Designing a minibinder against a Por secretion system sorting domain

How do you get helices to hold on to a patch of beta strands and an adjoining loop? The site here, on the Por secretion system C-terminal sorting domain of Candidatus Ornithobacterium hominis, mixes aromatic and aliphatic side chains with lysines, and the loop presents both leucines and polar backbone. A binder has to cover the greasy parts without leaving polar groups stranded. Everything said below about structures and binding comes from computational prediction, not measurement.

Target sequence: MKHFLFILFFSVFSLAQNSSENHSHGSEIIRENKIKGLVRIYPNPASTIIVVETTKDVKMNNITIYSLLGNKVYDEKLTKEKKITLNLSKIKNGKYFIKILLENNELLVKSFIKN

Starting binder, 87 residues: DKVDEFLDYMQIQIIILDELFELYEKGQDILGYAESRSKNASKIEKEYKEIFKNEDLSEETKKLLKEKFKEFNERNKKFEELVKKQQ

Here is the predicted structure of the unmutated complex.
């Protein structure tokens, strides 16, 4: 039996590092913390608006919002912006996921609650 | 790019499924998501087949697609199992 450690120990789909089988949780957490620090979203919970802004000199190319049902409820192509305010007045209360595509092709996903 | 968009789409659906697993572990009802997740899985499978049929893919890109599709299917299968436990 071949023991390939192509185990995804990272939350990103890239792969296969020759790491120990338990190492994935540590590496995932460290990488996610670095990536999560590139973008802030506020307020959370949000009511009528949410602000999305970068914390470094990196800009956003696209923002997409998904519901727990998996459907897209918002999609906006940006012109390399560092800060944007989104109007949430037309979406239902609940939990949502913001997918943010940065100009360096990094993908970030954050969650928020709309009240 | 169509392939990049599809990889990203599968990734966000994996994240949503992982959240649904957390809701299940907290004792919350997930049956209400069953229809939407089934339609989502059919859409992903259809798009996966079309991309391999219609796109000129590098070996690296084929590997990424296969790995992400496997990740998604494992989660979708788990979701289906959890739904059955709640029925």
């Amino acid at each position: 039996m071949k023991h390939f450690l192509f185990i995804l120990f990272f939350s990103v789909f890239s792969l296969a590092q020759n790491s120990s089988e338990n190492h994935s949780h540590g590496s995932e957490i460290i990488r996610e913390n670095k990536i999560k620090g590139l973008v802030r979203i506020y307020p959370n919970p949000a009511s009528t608006i949410i602000v999305v802004e970068t914390t470094k000199d990196v800009k956003m190319n696209n923002i997409t919002i998904y519901s727990l049902l998996g459907n897209k409820v918002y999609d906006e192509k940006l012109t390399k912006e560092k800060k944007i305010t989104l109007n949430l007045s037309k979406i239902k209360n609940g939990k949502y996921f913001i997918k943010i595509l940065l100009e360096n092709n990094e993908l970030l996903v954050k969650s928020f609650i709309k009240n | 790019d169509k392939v990049d968009e599809f990889l990203d789409y599968m990734q966000i659906q994996i994240i949503i499924l992982d959240e649904l697993f957390e809701l299940y572990e907290k004792g919350q009802d997930i049956l209400g998501y069953a229809e939407s997740r089934s339609k989502n899985a059919s859409k992903i499978e259809k798009e996966y087949k079309e991309i391999f049929k219609n796109e000129d893919l590098s070996e690296e890109t084929k590997k990424l697609l296969k790995e992400k599709f496997k990740e998604f299917n494992e989660r979708n299968k788990k979701f289906e199992e959890l739904v059955k436990k709640q029925q």

The target's strands contribute Y66, K95, F97, K99, L107 and V109, and its loop runs from S67 through L68 and L69 to G70. The binder lays helix 1 across the strands and the loop, while helix 2 meets the loop leucines. Each round makes one or two substitutions in the best design so far, and substitutions always refer to the binder.

In round 1, if we introduce I15F and Y33D, we see much looser predicted binding. I15 on helix 1 rests against target F97 and V109, and Y33 on helix 2 covers target L68 and L69. The variant has no reliable placement on the target. A bulkier ring at 15 or a charge beside the leucines could each be responsible.

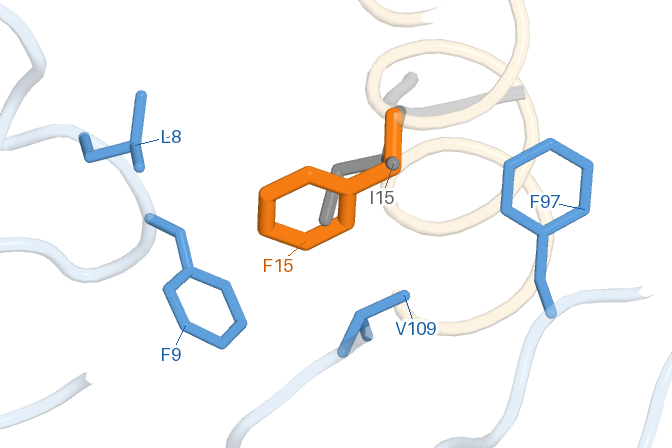
I15F near target L8, F9, F97 and V109, with the old side chain in gray, the new one in orange and target residues in blue. The close-ups each come from a single predicted structure, whose polar contacts are dashed; only those that persist from model to model count as bonds in the text.

The round 2 variant, I16Q with E19V, is seemingly a far weaker binder when modelled with the target. I16 touches target L68 and F97, and E19 touches both while forming a salt bridge with target K95. No dependable pose remains. The pair puts an amide on a greasy patch and removes the salt bridge, and we cannot separate the effects.

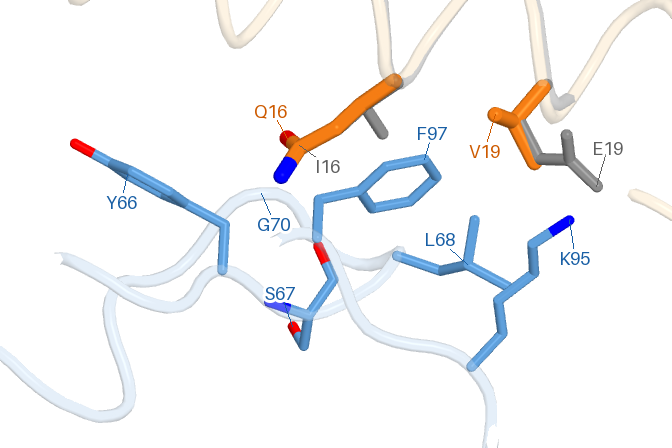
I16Q and E19V, laid onto the earlier pose, near target L68, K95 and F97.

Versus the best design so far, round 3's Q13F is predicted to be much the weaker binder. Q13 on helix 1 hydrogen-bonds to the backbone of target G70. Phenylalanine cannot make that bond, and the model finds no convincing complex, which suggests that this spot needs a polar partner or has little room for a ring.

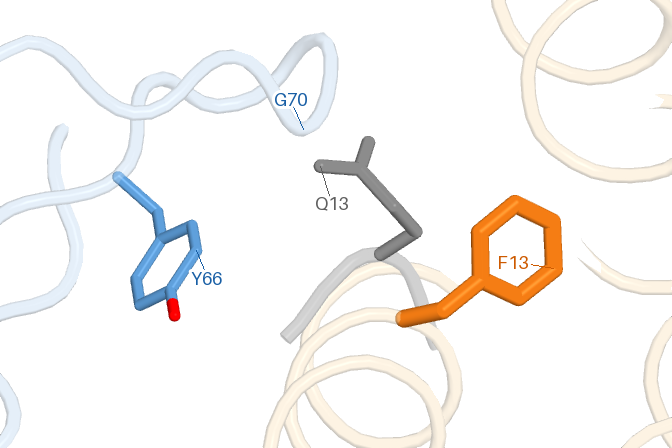
Q13F near target Y66 and G70.

The binder with I12L and E71P, in round 4, is expected to bind far less avidly. Leucine touches target Y66 and V109 just as I12 does, yet the binder adopts a different pose. Position 71 has no steady target contact either way, but proline could disrupt helix 3, so either substitution may be at fault.

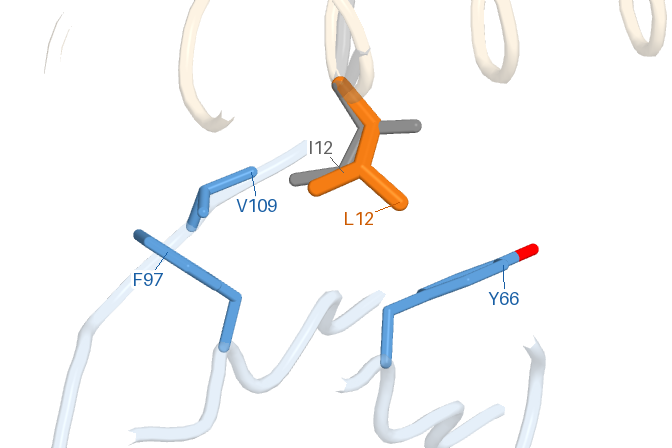
I12L near target Y66, F97 and V109, with the old binder laid onto the new pose.

Round 5's K68W engages the target much less strongly in the prediction. Binder K68, on helix 3, has no stable contact, whereas tryptophan reaches target L8, near the N-terminus. Meanwhile binder D8 loses target L107, and binder S36 loses its hydrogen bond to the target L69 backbone. The new contact seems to come at the expense of the main site.

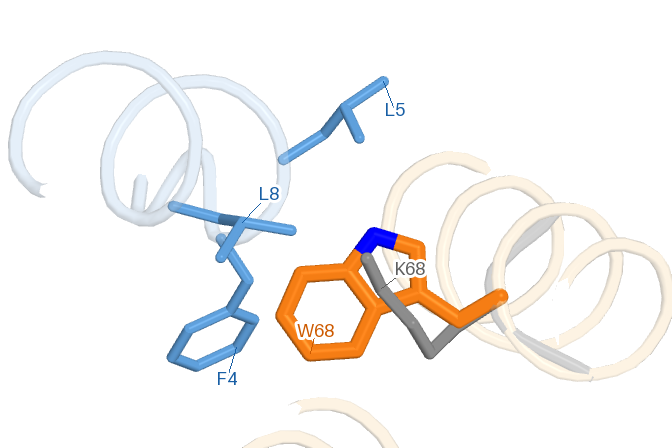
K68W near target F4, L5 and L8, with the old binder laid onto the new pose.

If we introduce D8Y and Y33I in round 6, computed binding is far looser. Tyrosine at 8 keeps the aspartate's contact with target L107, adds L101 and hydrogen-bonds to the N105 backbone. Isoleucine at 33 keeps target L69 but loses L68, and the pose is different. Extra contacts at one end evidently do not guarantee a better complex.

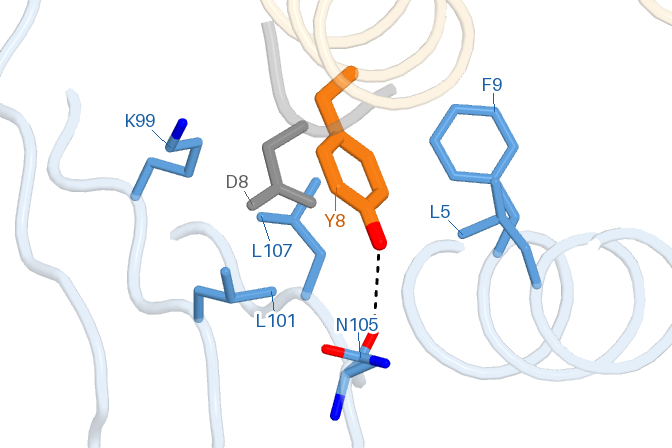
D8Y near target K99, L101, N105 and L107.

In round 7 the E19Y variant, modelled in complex, is seemingly a stronger binder. Tyrosine gives up the salt bridge with target K95 but still lies against L68, K95 and F97. A ring plausibly covers the leucine, the phenylalanine and the lysine's hydrocarbon stem better than glutamate does. The pose shifts: binder R37, already bonded to the target L69 backbone, gains a hydrogen bond to that of L68, while S36 loses its bond to L69. E19Y is carried forward.

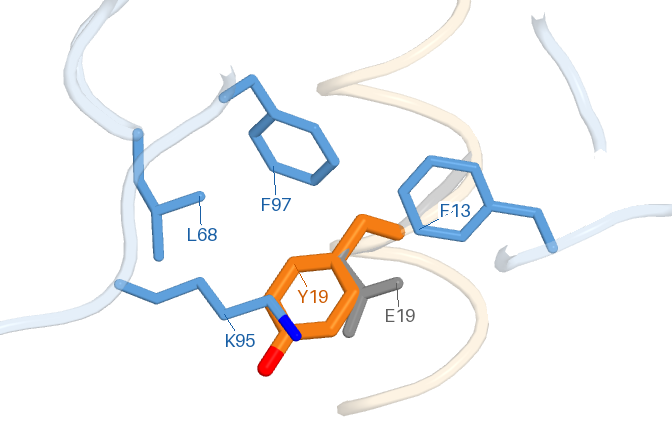
E19Y near target F13, L68, K95 and F97, with the old binder laid onto the new pose.

Against this new best design, round 8's Y19L is predicted to be the weaker binder by a wide margin. Where tyrosine spans target L68, K95 and F97, leucine yields no trustworthy pose. Greasiness alone seems insufficient here. Tyrosine and the original glutamate both have a polar tip, which may matter beside a lysine.

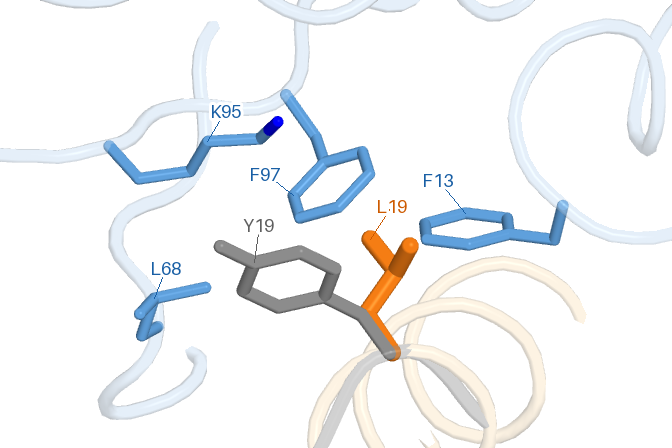
Y19L, laid onto the earlier pose, near target F13, L68, K95 and F97.

With Y19G in round 9, the binder is expected to hold the target far less avidly. Glycine leaves no side chain to cover target L68, K95 and F97, and the model cannot settle on a complex. Glycine also tends to destabilize helices, which may add to the damage.

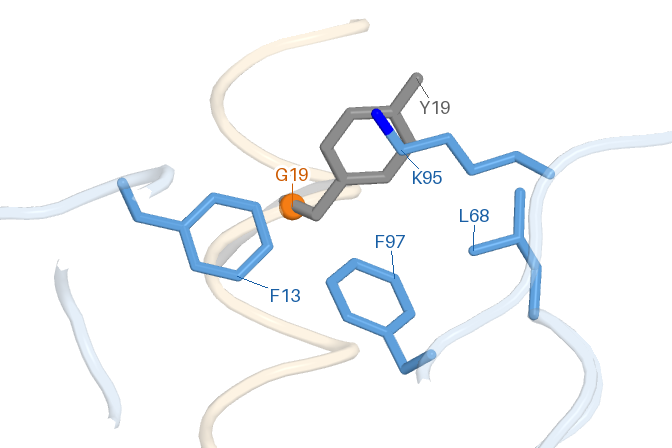
Y19G, laid onto the earlier pose, near target F13, L68, K95 and F97.

Round 10 tries I12L alone, and the modelled variant engages the target much less strongly. Leucine again keeps target Y66 and V109, with a shift in pose, so the contacts do not explain the loss. Shape may, since leucine branches one carbon farther out than isoleucine. On this background, the substitution does harm without the proline of round 4.

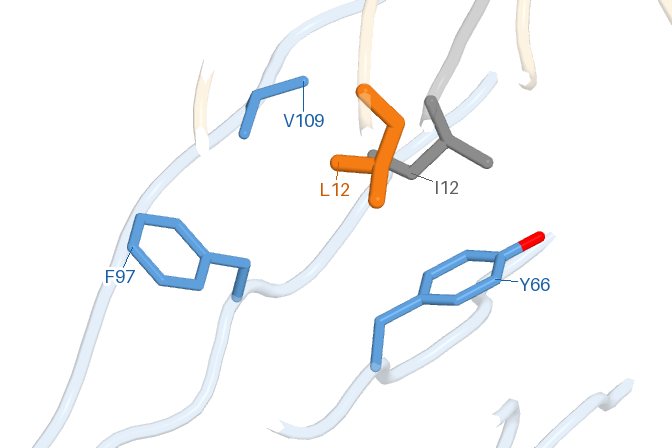
I12L near target Y66, F97 and V109.

If we introduce Q13E and I15V in round 11, we get looser predicted binding, though the drop is smaller than in the last round. Glutamate cannot donate a hydrogen bond as glutamine does, and it only grazes target G70. Valine keeps target F97 and V109 but loses F9, which I15 also reaches in the current pose. As the binder shifts, R37 loses its bond to target L68. New links from binder D8 to target K99 (a salt bridge) and from binder N40 to the target L69 backbone do not compensate.

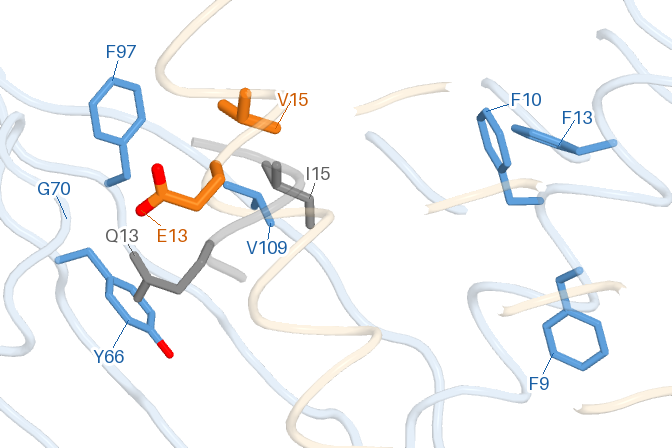
Q13E and I15V near target F9, Y66, G70, F97 and V109.

The round 12 variant, E22Q with R37M, appears in the model to be a weaker binder. Position 22 makes no steady contact before or after. Methionine leans on target L69 but cannot replace arginine's hydrogen bonds to the L68 and L69 backbone, the likelier cause of the loss. The pose shifts, and the same D8 and N40 links appear.

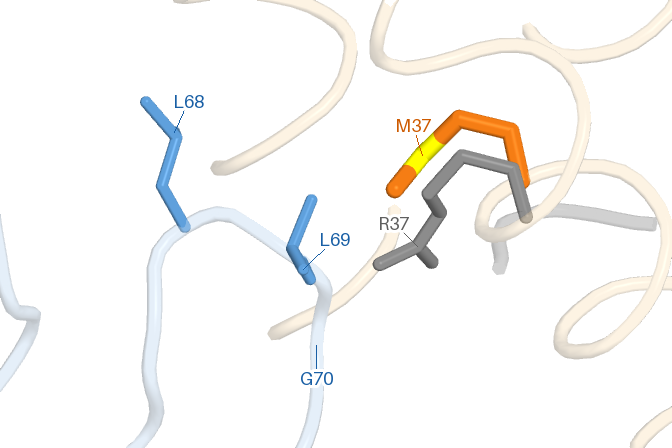
R37M near target L68, L69 and G70.

Versus the best design so far, R37L in round 13 is computed to be a far weaker binder. Leucine loses arginine's backbone bonds and makes no lasting target contact. The binder shifts, parting its Y9 from target Y66 and breaking the bond from its Q13 to target G70, although the D8 and N40 links return. This single substitution suggests that R37 helps position the whole interface.

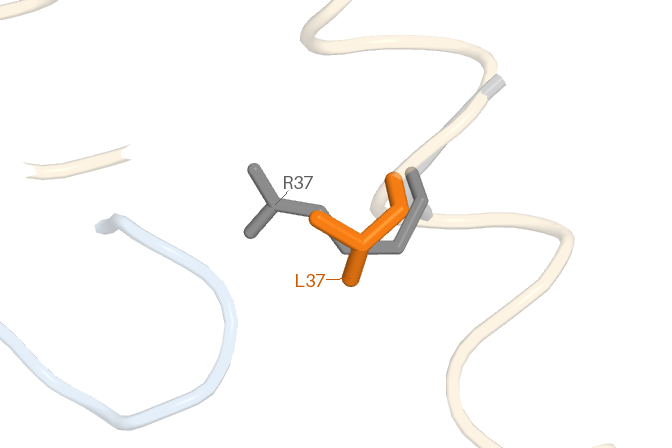
R37L, with the old binder laid onto the new pose and no target residue close enough to draw.

The binder with I12Y and E71Y, in round 14, should bind far less avidly, going by the prediction. No credible pose emerges. Tyrosine may be too large for the space I12 occupies against target Y66 and V109, although the substitution at 71, previously out of contact on helix 3, could contribute.

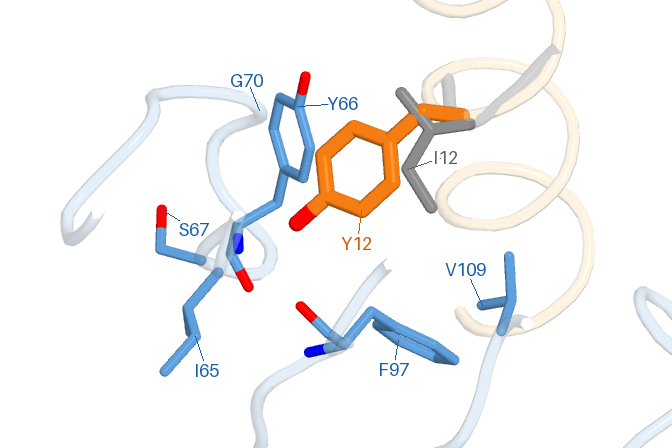
I12Y, laid onto the earlier pose, near target Y66, F97 and V109.

Round 15's variant, I15A with Y19M, engages the target much less strongly in the model. Alanine retains target F97 but loses F9 and V109, while methionine touches the same L68, K95 and F97 as tyrosine. The pose shifts, and binder Y9 and Q13 lose target Y66 and G70. Less bulk at 15 and the missing ring at 19 are both plausible causes.

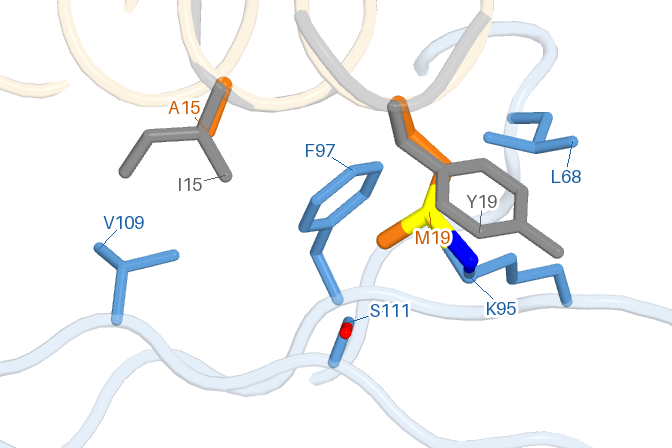
I15A and Y19M near target L68, K95, F97 and V109, with the old binder laid onto the new pose.

If we introduce I12V and S36A in round 16, we see tighter predicted binding. In a shifted pose, valine keeps target Y66 and trades V109 for K99. It preserves isoleucine's branching next to the backbone in a smaller side chain. Alanine touches target L69 as serine does, and since serine's hydrogen bond went in round 7, a helix-friendly methyl may suit this spot. Neither substitution can be credited alone, and both are carried forward.

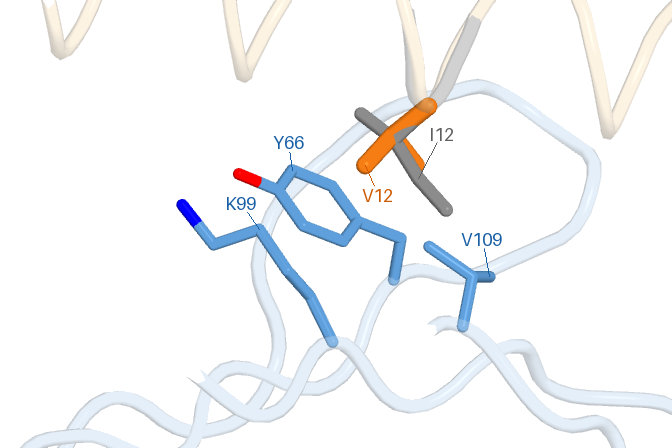
I12V near target Y66, K99 and V109, with the old binder laid onto the new pose.

In round 17 the K53E and K77E variant, modelled with the target, is seemingly no different as a binder. These positions, on helices 2 and 3, have no steady target contact with either charge, which probably explains the indifference despite a shift in pose. The substitutions are not kept.

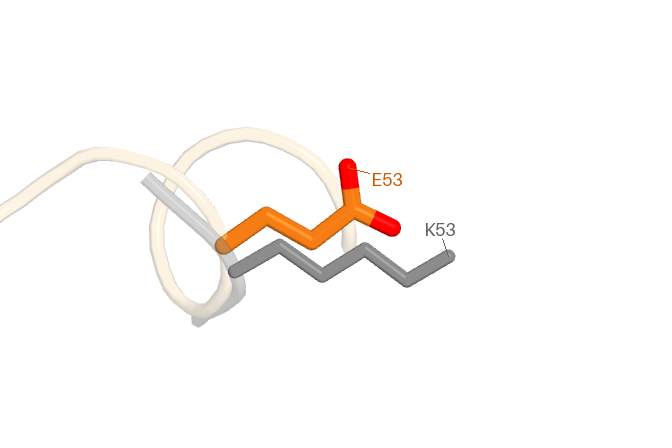
K53E, with the old binder laid onto the new pose and no target residue close enough to draw.

The best design overall is therefore the one from round 16, carrying I12V, E19Y and S36A. It is predicted to bind better than the starting design, with a confidently modelled interface.

Final sequence: DKVDEFLDYMQVQIIILDYLFELYEKGQDILGYAEARSKNASKIEKEYKEIFKNEDLSEETKKLLKEKFKEFNERNKKFEELVKKQQ

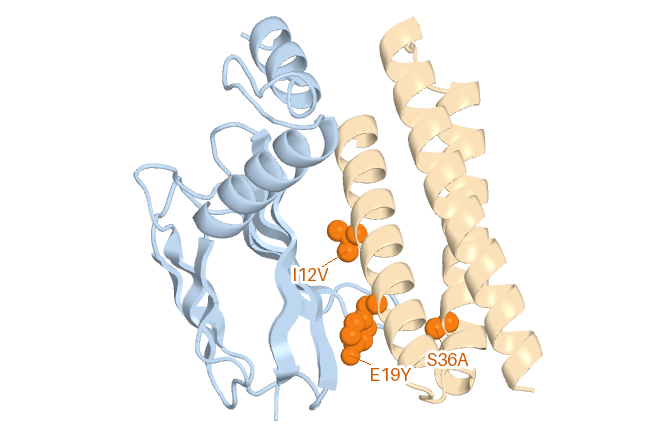
The final complex, with the target in pale blue, the binder in pale orange and side chains that differ from the start as orange spheres.

So what does this target want? Along binder helix 1, the predictions favor tyrosine at 19 over target L68, K95 and F97, and a compact, beta-branched residue at 12 against target Y66. The isoleucines at 15 and 16 stay on target F97 and its neighbors, though their replacements are only tested in pairs. Binder D8 and Y9 complete this face at target L107 and Y66.

At the target's loop, the predictions favor hydrogen-bond donors for the backbone: binder Q13 for G70, and binder R37 for L68 and L69. Binder Y33 covers the loop leucines, with a small residue at 36 beside L69.

They disfavor leucine at 12, leucine or glycine at 19, and hydrophobic replacements for the donors at 13 and 37. They also argue against chasing peripheral contacts, as with tryptophan at binder position 68, when the cost is a poorer fit on the strands and loop.